User: The surface to be bound is largely helical and rich in lysine and arginine, with isoleucine, leucine and methionine in between. How does a nanobody cope with so much positive charge beside greasy side chains? The target is a DUF465 domain-containing protein from Hyphomicrobiales.

Target sequence: MIARLNALRTRHGILEAKIDAEHSRPRPDTIRVKILKKMRLKLRDQISRYERILVGSRRQMSSQS

Starting nanobody: QVQLVESGGGSVQAGGSLRLSCAASGYTSSIFALGWFRQAPGKEREGVAALIVGGGTTYYADSVKGRFTVSLDNAKNTVYLQMNSLKPEDTALYYCAALADPDSDDDYGDLFDYWGQGTQVTVSA

Computed backbone of the complex, before any changes:
Amino acid sequence: MIARLNALRTRHGILEAKIDAEHSRPRPDTIRVKILKKMRLKLRDQISRYERILVGSRRQMSSQS
Amino acid sequence: QVQLVESGGGSVQAGGSLRLSCAASGYTSSIFALGWFRQAPGKEREGVAALIVGGGTTYYADSVKGRFTVSLDNAKNTVYLQMNSLKPEDTALYYCAALADPDSDDDYGDLFDYWGQGTQVTVSA
């Protein structure tokens, strides 16, 4: 779980760099940008899902009465 | 690894139609997006159309919107580009490309990890 989450975070960082590199070109490819941003959204959602599971489990254990 | 093989290129007169095919082999369920790109001599490569696998969302460059249609045959792992009302400015080497799904394995390559060799489309006036 933690190793997978860290791998996803690493991939997210690489994806951000690719988006920045494309925007730095004189004529950015709008198709590439749209696809990269869609992939970033999917990756962010997956990361958030793992984070919510971990945080939610701790919150439920510590805050339940 | 995924291999991409384009076909369907050729020469046509303006106003004509062509259908490009891109067969994906190497058996993977980890493809996030499939796309068509083109490069004319002396110009930068530009995106033409793309399709997000699974959701069916499609994107088109403004210059081809309404004339080109991208589609996917999941059973054959083949993406198509139907090109209608072709113009001389559509003349280019057309590439198929695939982008790996970021959440399906740990082996993450470059942006659009897989590229075909390209198929030439020539549109004469």
């Amino acid at each position: 779980m933690i190793a997978r989450l860290n791998a996803l975070r690493t991939r997210h960082g690489i994806l951000e760099a690719k988006i920045d590199a494309e925007h730095s070109r004189p004529r950015p490819d709008t198709i590439r940008v749209k696809i990269l941003k869609k992939m970033r959204l999917k990756l962010r959602d997956q990361i958030s899902r793992y984070e919510r599971i971990l945080v939610g489990s701790r919150r439920q254990m510590s805050s339940q009465s | 690894q995924v291999q991409l093989v384009e076909s369907g290129g050729g020469s046509v007169q303006a106003g004509g139609s062509l259908r490009l095919s891109c067969a994906a082999s190497g058996y993977t369920s980890s493809i996030f997006a499939l796309g068509w790109f083109r490069q004319a001599p002396g110009k930068e490569r530009e995106g033409v159309a793309a399709l997000i696998v699974g959701g069916g969302t499609t994107y088109y460059a403004d210059s081809v919107k309404g004339r080109f249609t991208v589609s996917l045959d999941n059973a054959k792992n083949t993406v198509y580009l139907q090109m209608n009302s072709l113009k001389p400015e559509d003349t280019a080497l057309y590439y198929c490309a695939a982008l790996a799904d970021p959440d399906s394995d740990d082996d993450y390559g470059d942006l659009f990890d897989y590229w075909g060799q390209g198929t030439q489309v020539t549109v004469s006036a």

Reply: Lysine and arginine offer both a charged tip to pair with and a hydrocarbon stem to lean on, so each position poses a choice. Every structure and binding outcome here is a computational prediction, not a measurement. Numbering runs sequentially along each chain, with no antibody scheme. Each variant is compared with the template, the best design so far.

User: What does A50→D do? This CDR2 alanine rests against the target's I35.

Reply: It is expected to reduce affinity, and the model finds no reliable pose. A carboxylate is probably costly to bury against isoleucine.

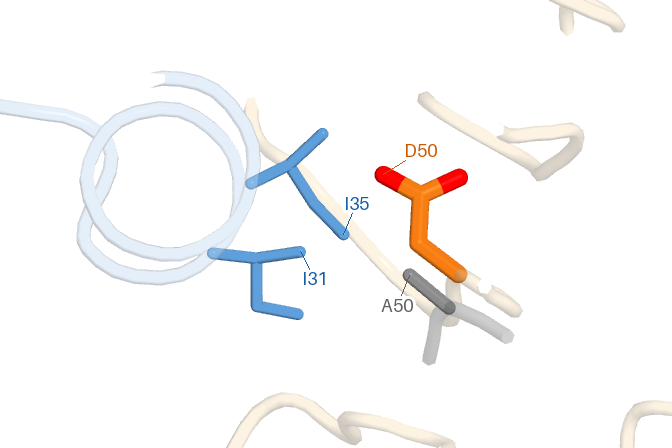
A50→D near the target's I31 and I35, with the old side chain gray, the new one orange and target residues blue. Throughout, dashed lines are the polar contacts of just the one model drawn; the text follows the consensus of the predictions, so the two can differ.

User: And Y59→F, where the CDR2 tyrosine lies against the target's K34?

Reply: Predicted affinity is essentially unchanged, so the template stays. Phenylalanine keeps K34 and also reaches the target's K38, suggesting that the hydroxyl is dispensable.

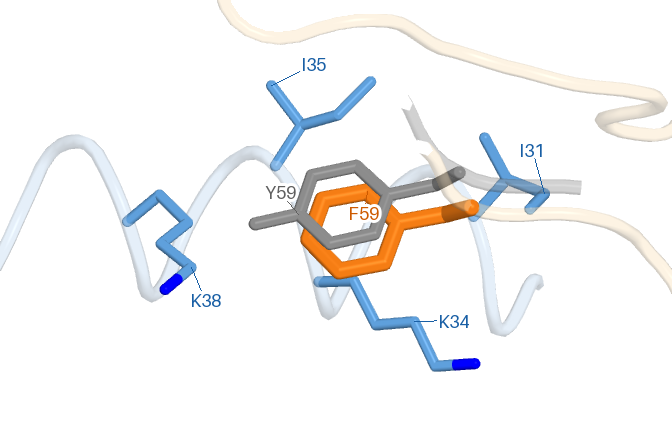
Y59→F with the target's I31, K34, I35 and K38.

User: What about I52→R + P102→D? In CDR2, I52 touches the target's K38. In CDR3, P102 contacts its M39 and L43 and makes a backbone hydrogen bond to R11.

Reply: The pair comes out far behind in the prediction, with no dependable pose. Arginine may repel the lysine, and aspartate may suit the greasy patch poorly, but their effects cannot be separated.

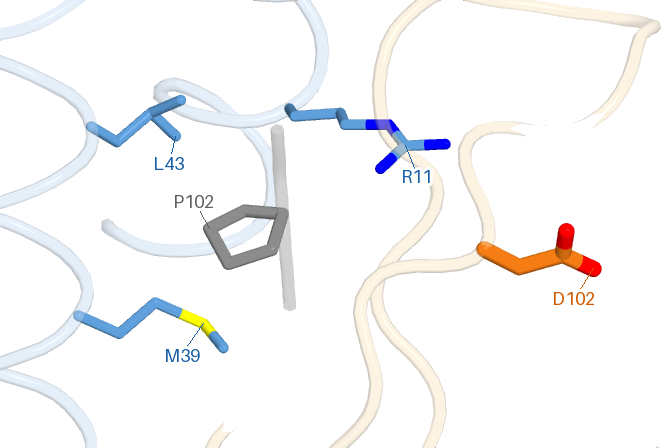
P102→D, laid onto the template's pose, with the target's R11, M39 and L43.

User: G54 in CDR2 has no lasting contact with the target. How does G54→W fare?

Reply: It is expected to enhance affinity and joins the template. The tryptophan makes no lasting contact either. In CDR3, D101 switches its salt bridge from the target's K42 to R11, while P102 lets go of R11 and M39. These changes do not clearly explain the gain.

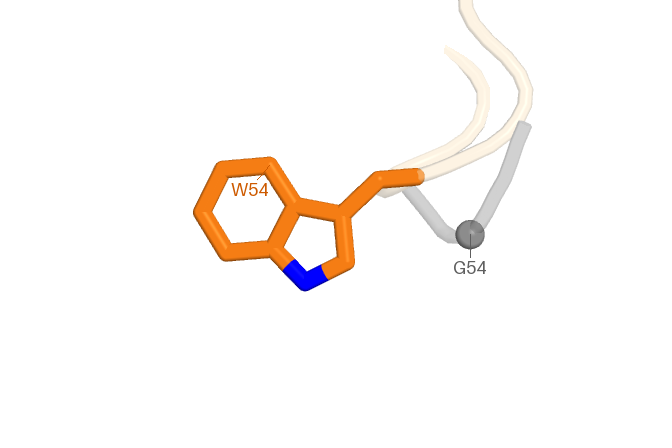
G54→W, with no target residue close enough to be drawn.

User: Does D107→N matter? This CDR3 residue's backbone hydrogen-bonds to the target's R11.

Reply: The prediction is level, and the edit is not kept. Asparagine only grazes R11, but the binder's P102 regains its backbone bond there, perhaps compensating.

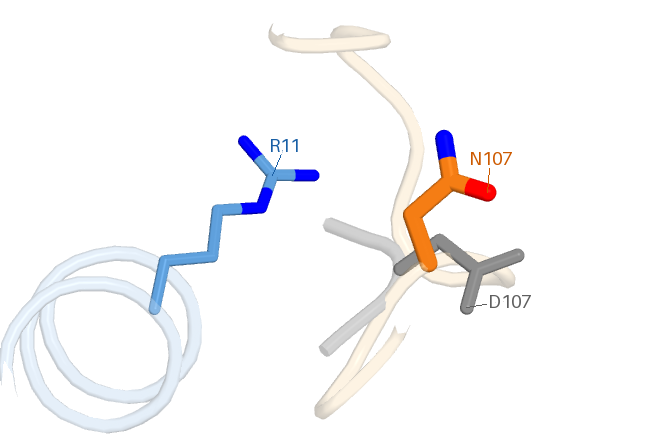
D107→N beside the target's R11.

User: And W54→Y, at that tryptophan with no lasting contact?

Reply: Expected affinity stays about the same, so tryptophan remains. Tyrosine finds no steady partner either, though CDR3 contacts shuffle. Either aromatic seems to serve.

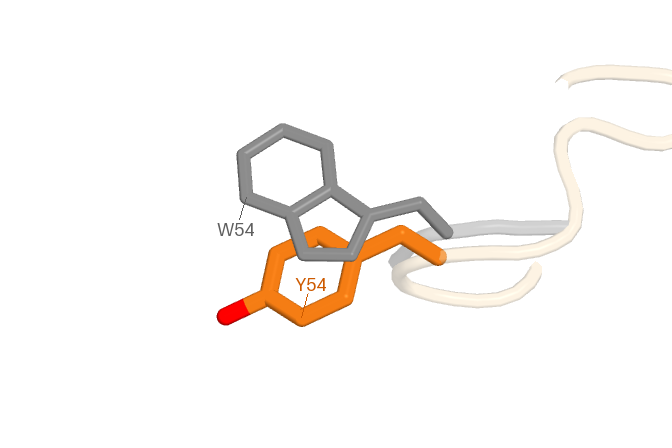
W54→Y, with no target residue near enough to show.

User: How about D101→W + G109→D in CDR3? D101 lies against the target's R11 and forms a salt bridge with it, while G109 skims the same arginine.

Reply: This variant comes out behind in the prediction. W101 meets the target's M39 and L43, D109 brushes its I14, and the binder's D110 gains a salt bridge to K18. Losing the R11 pairing or the glycine's flexibility could be responsible.

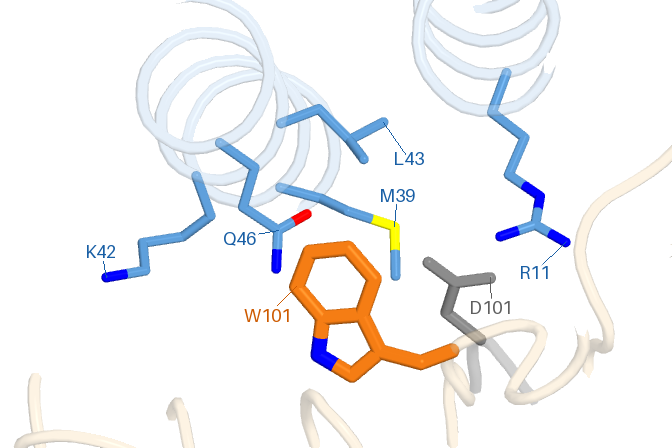
D101→W with the target's R11, M39, K42, L43 and Q46.

User: L99 in CDR3 sits against the target's I35 and M39. What follows from L99→G?

Reply: The edit is expected to reduce affinity. Glycine hardly reaches M39, the pose moves, and the binder's I52 and D101 lose their links to the target's K38 and R11. The leucine probably helps seat the nanobody on the hydrophobic patch.

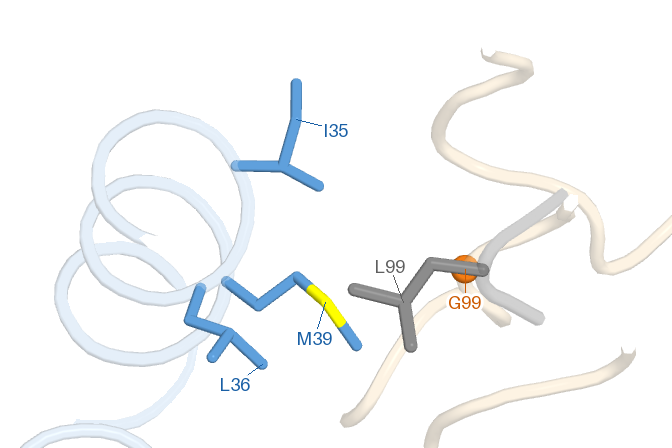
L99→G with the target's I35, L36 and M39.

User: What of Y59→W + D106→L? Y59 leans on the target's K34, and D106 in CDR3 lightly touches its R4 and R11.

Reply: The prediction puts the pair behind. W59 spreads across the target's K34, I35 and K38, and L106 makes a backbone hydrogen bond to R11, but the binder's A33 loses I35 and D101 swaps R11 for K42. The larger ring or the lost negative charge might be the cost.

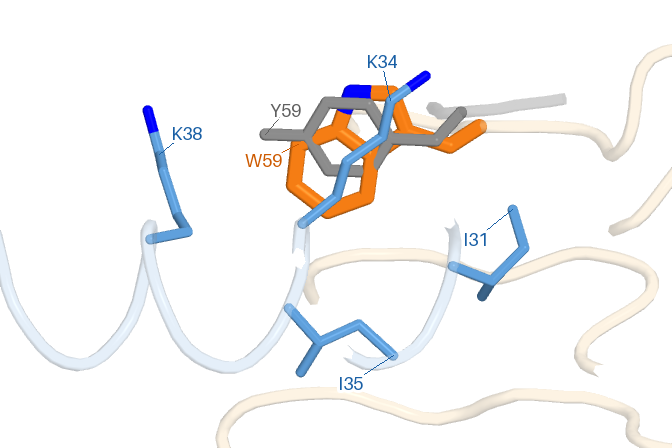
Y59→W with the target's I31, K34, I35 and K38.

User: And F32→L + L99→I? F32 in CDR1 covers the target's K38, M39 and K42, while L99 contacts I35 and M39.

Reply: Together they are expected to reduce affinity. I99 keeps both partners, whereas L32 holds only M39, and the binder's W54 now meets K38, M39 and K42. The smaller side chain at 32 is a plausible cause, though neither edit is isolated.

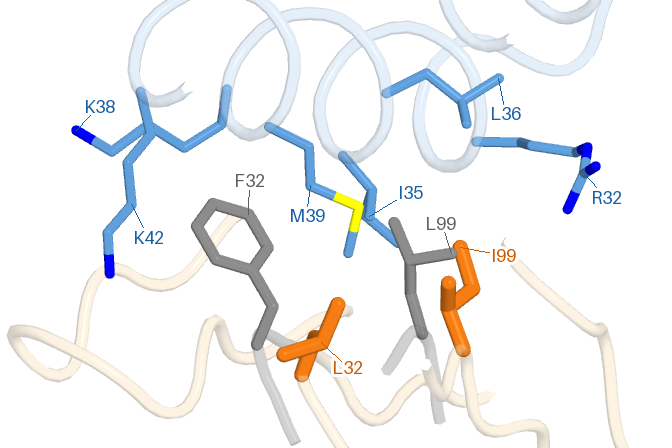
F32→L + L99→I with the target's R32, I35, L36, K38, M39 and K42.

User: What happens with D101→W + D113→E? These CDR3 aspartates form salt bridges with the target's R11 and R32, respectively.

Reply: The variant comes out ahead in the prediction, and both edits enter the template. W101 nestles against the target's R11, I14, L15 and M39, while E113 keeps the R32 bridge. The binder's D110 pairs with K18, and W54 reaches K42 as F32 releases K38 and K42. A broad ring plausibly suits this mostly hydrocarbon patch, but the same tryptophan fell behind alongside G109→D, so it cannot take the credit alone.

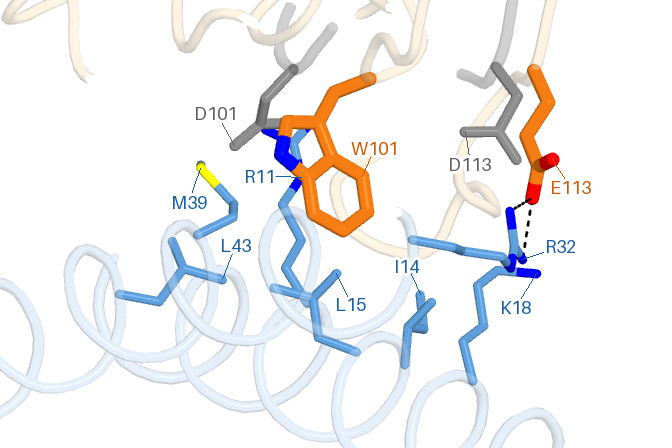
D101→W + D113→E with the target's R11, I14, L15, K18, R32, M39 and L43.

User: Back at A50, which touches the target's I35, what does A50→F do?

Reply: It is expected to reduce affinity sharply. The ring contacts the target's I31 and I35, but framework residue F37 loses the target's D29. Since aspartate also does badly, this spot probably has room only for something small.

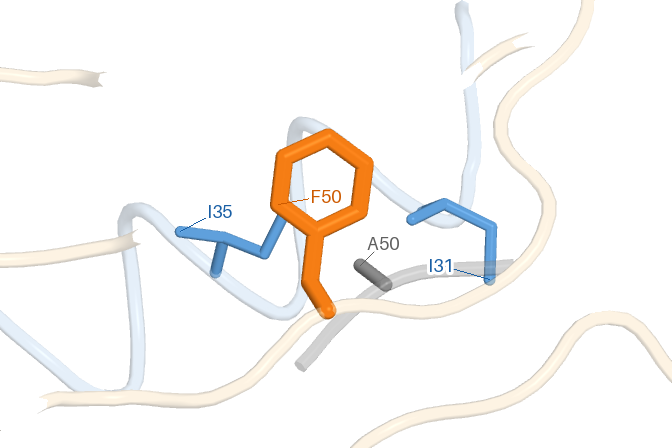
A50→F beside the target's I31 and I35.

User: D110 in CDR3 has that salt bridge to the target's K18. How does D110→Y compare?

Reply: It comes out behind in the prediction. Tyrosine makes no stable contact, so the charge pair appears to be lost with nothing in return.

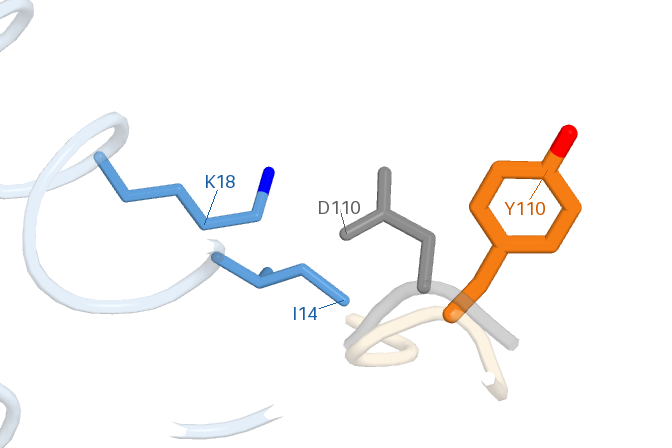
D110→Y near the target's I14 and K18.

User: And T57→V + D110→L? T57 in CDR2 grazes the target's K38, and D110 pairs with its K18.

Reply: A large drop in affinity is expected. V57 still only grazes K38, L110 finds no steady partner, and the binder's Y108 loses the target's T10. The missing salt bridge fits the tyrosine result, although the valine may contribute.

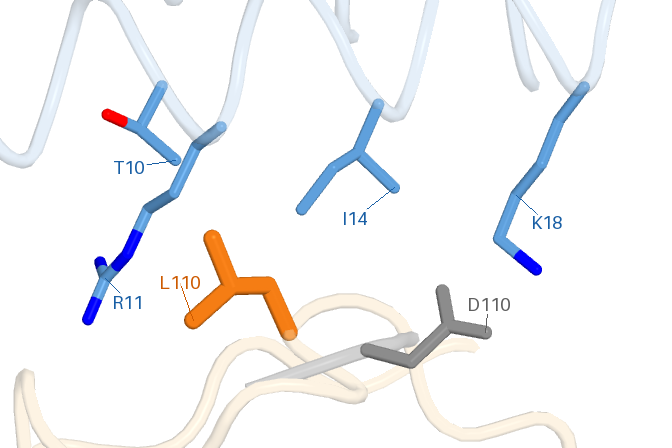
D110→L with the target's T10, R11, I14 and K18.

User: What about Y59→S, at the ring resting on the target's K34?

Reply: Serine is expected to reduce affinity. It still touches K34 and hydrogen-bonds to the target's K38, while the binder's W101 loses M39. With phenylalanine tolerated, the likely lesson is that a ring along the lysine stem is worth more than this hydrogen bond.

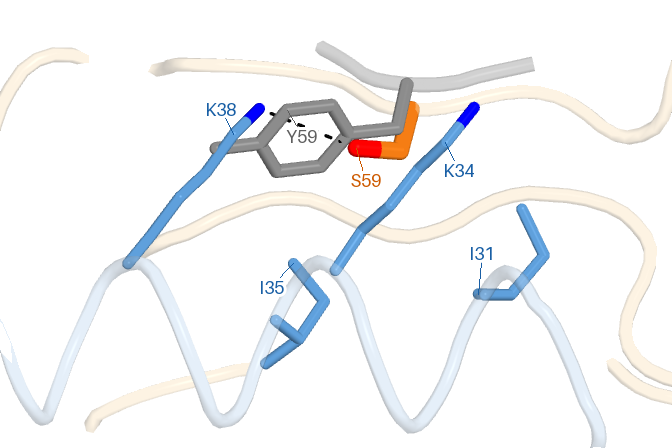
Y59→S with the target's I31, K34, I35 and K38.

User: G55 in CDR2 makes no consistent contact with the target. What does G55→S bring?

Reply: It comes out ahead in the prediction and is carried forward. Serine just brushes the target's K38, and the binder's D107 gains a backbone hydrogen bond to R11. A steadier loop is one possibility, but the contacts do not settle the reason.

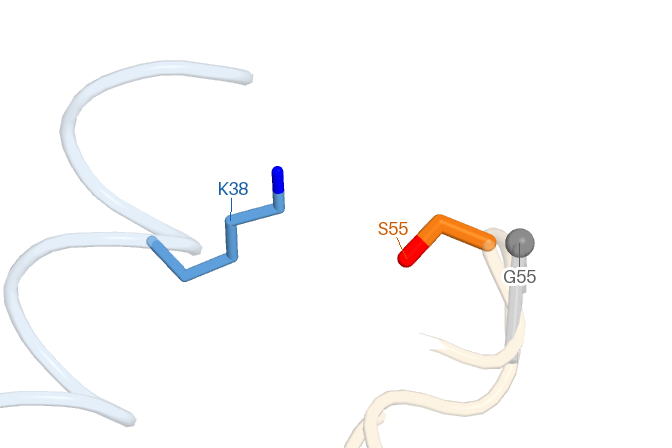
G55→S near the target's K38.

User: How does Y108→K + G109→L fare in CDR3? Y108 lies across the target's N6, A7 and T10, and G109 skims its I14.

Reply: The pair is expected to reduce affinity. K108 makes a backbone hydrogen bond to the target's R11, and L109 meets A7, T10 and R11. However, the binder's W101 loses I14, and D107 loses A7 and R11. Added positive charge, the missing ring or the replaced glycine could each be unsettling the loop.

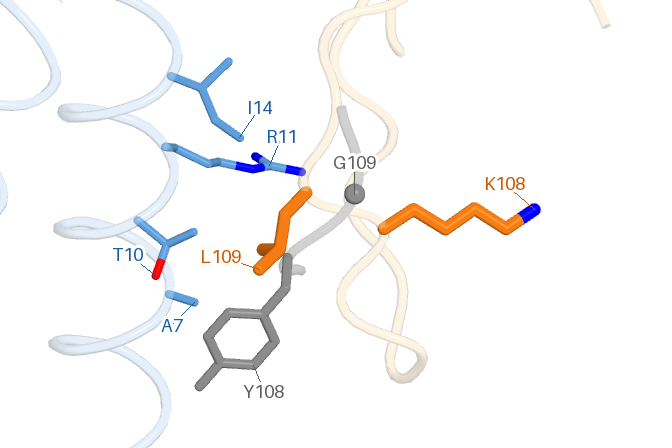
Y108→K + G109→L, with the old binder laid onto the new pose, beside the target's A7, T10, R11 and I14.

User: And L99→R? In this template, the leucine only lightly touches the target's I35 and L36.

Reply: It comes out far behind in the prediction. Arginine contacts the target's M39, but the pose shifts, and the binder's I52, W54 and W101 lose I35, M39 and R11, respectively. A long cation probably fits poorly in a hydrophobic spot ringed by positive charge.

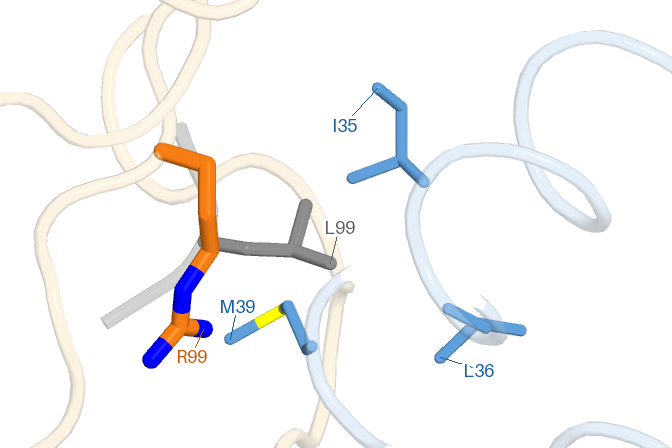
L99→R with the target's I35, L36 and M39.

User: Which design is best overall, and what does this target want?

Reply: The best carries G54→W + G55→S + D101→W + D113→E. It comes out far ahead of the start in the prediction, with a confidently modelled interface.

Final nanobody: QVQLVESGGGSVQAGGSLRLSCAASGYTSSIFALGWFRQAPGKEREGVAALIVWSGTTYYADSVKGRFTVSLDNAKNTVYLQMNSLKPEDTALYYCAALAWPDSDDDYGDLFEYWGQGTQVTVSA

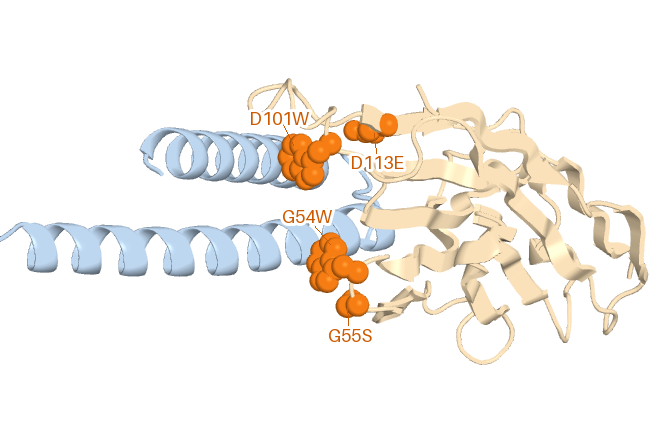
The final complex, with the target pale blue, the binder pale orange and side chains that differ from the start as orange spheres.

The predictions favor aromatic rings over the target's hydrophobic residues and the stems of its basic ones. The binder's W101 covers R11, I14, L15 and M39, its W54 lies on K38, M39 and K42, and its Y108 spans N6, A7 and T10. Position 59 prefers tyrosine or phenylalanine against the target's K34. Around the target's I35 and M39, the favored set is a small A50 with nonpolar F32, I52 and L99, and serine beats glycine at the binder's position 55.

Acids belong where they meet a charged tip: the binder's D110 with the target's K18, E113 with R32 and framework E44 with R25. Of these, D110 has the most direct support.

The predictions argue against charge or bulk at binder position 50, glycine or arginine at 99, serine at 59 and loss of the acid at 110. Every variant that adds a positive charge or replaces G109 also falls behind, though most of those carry a second edit.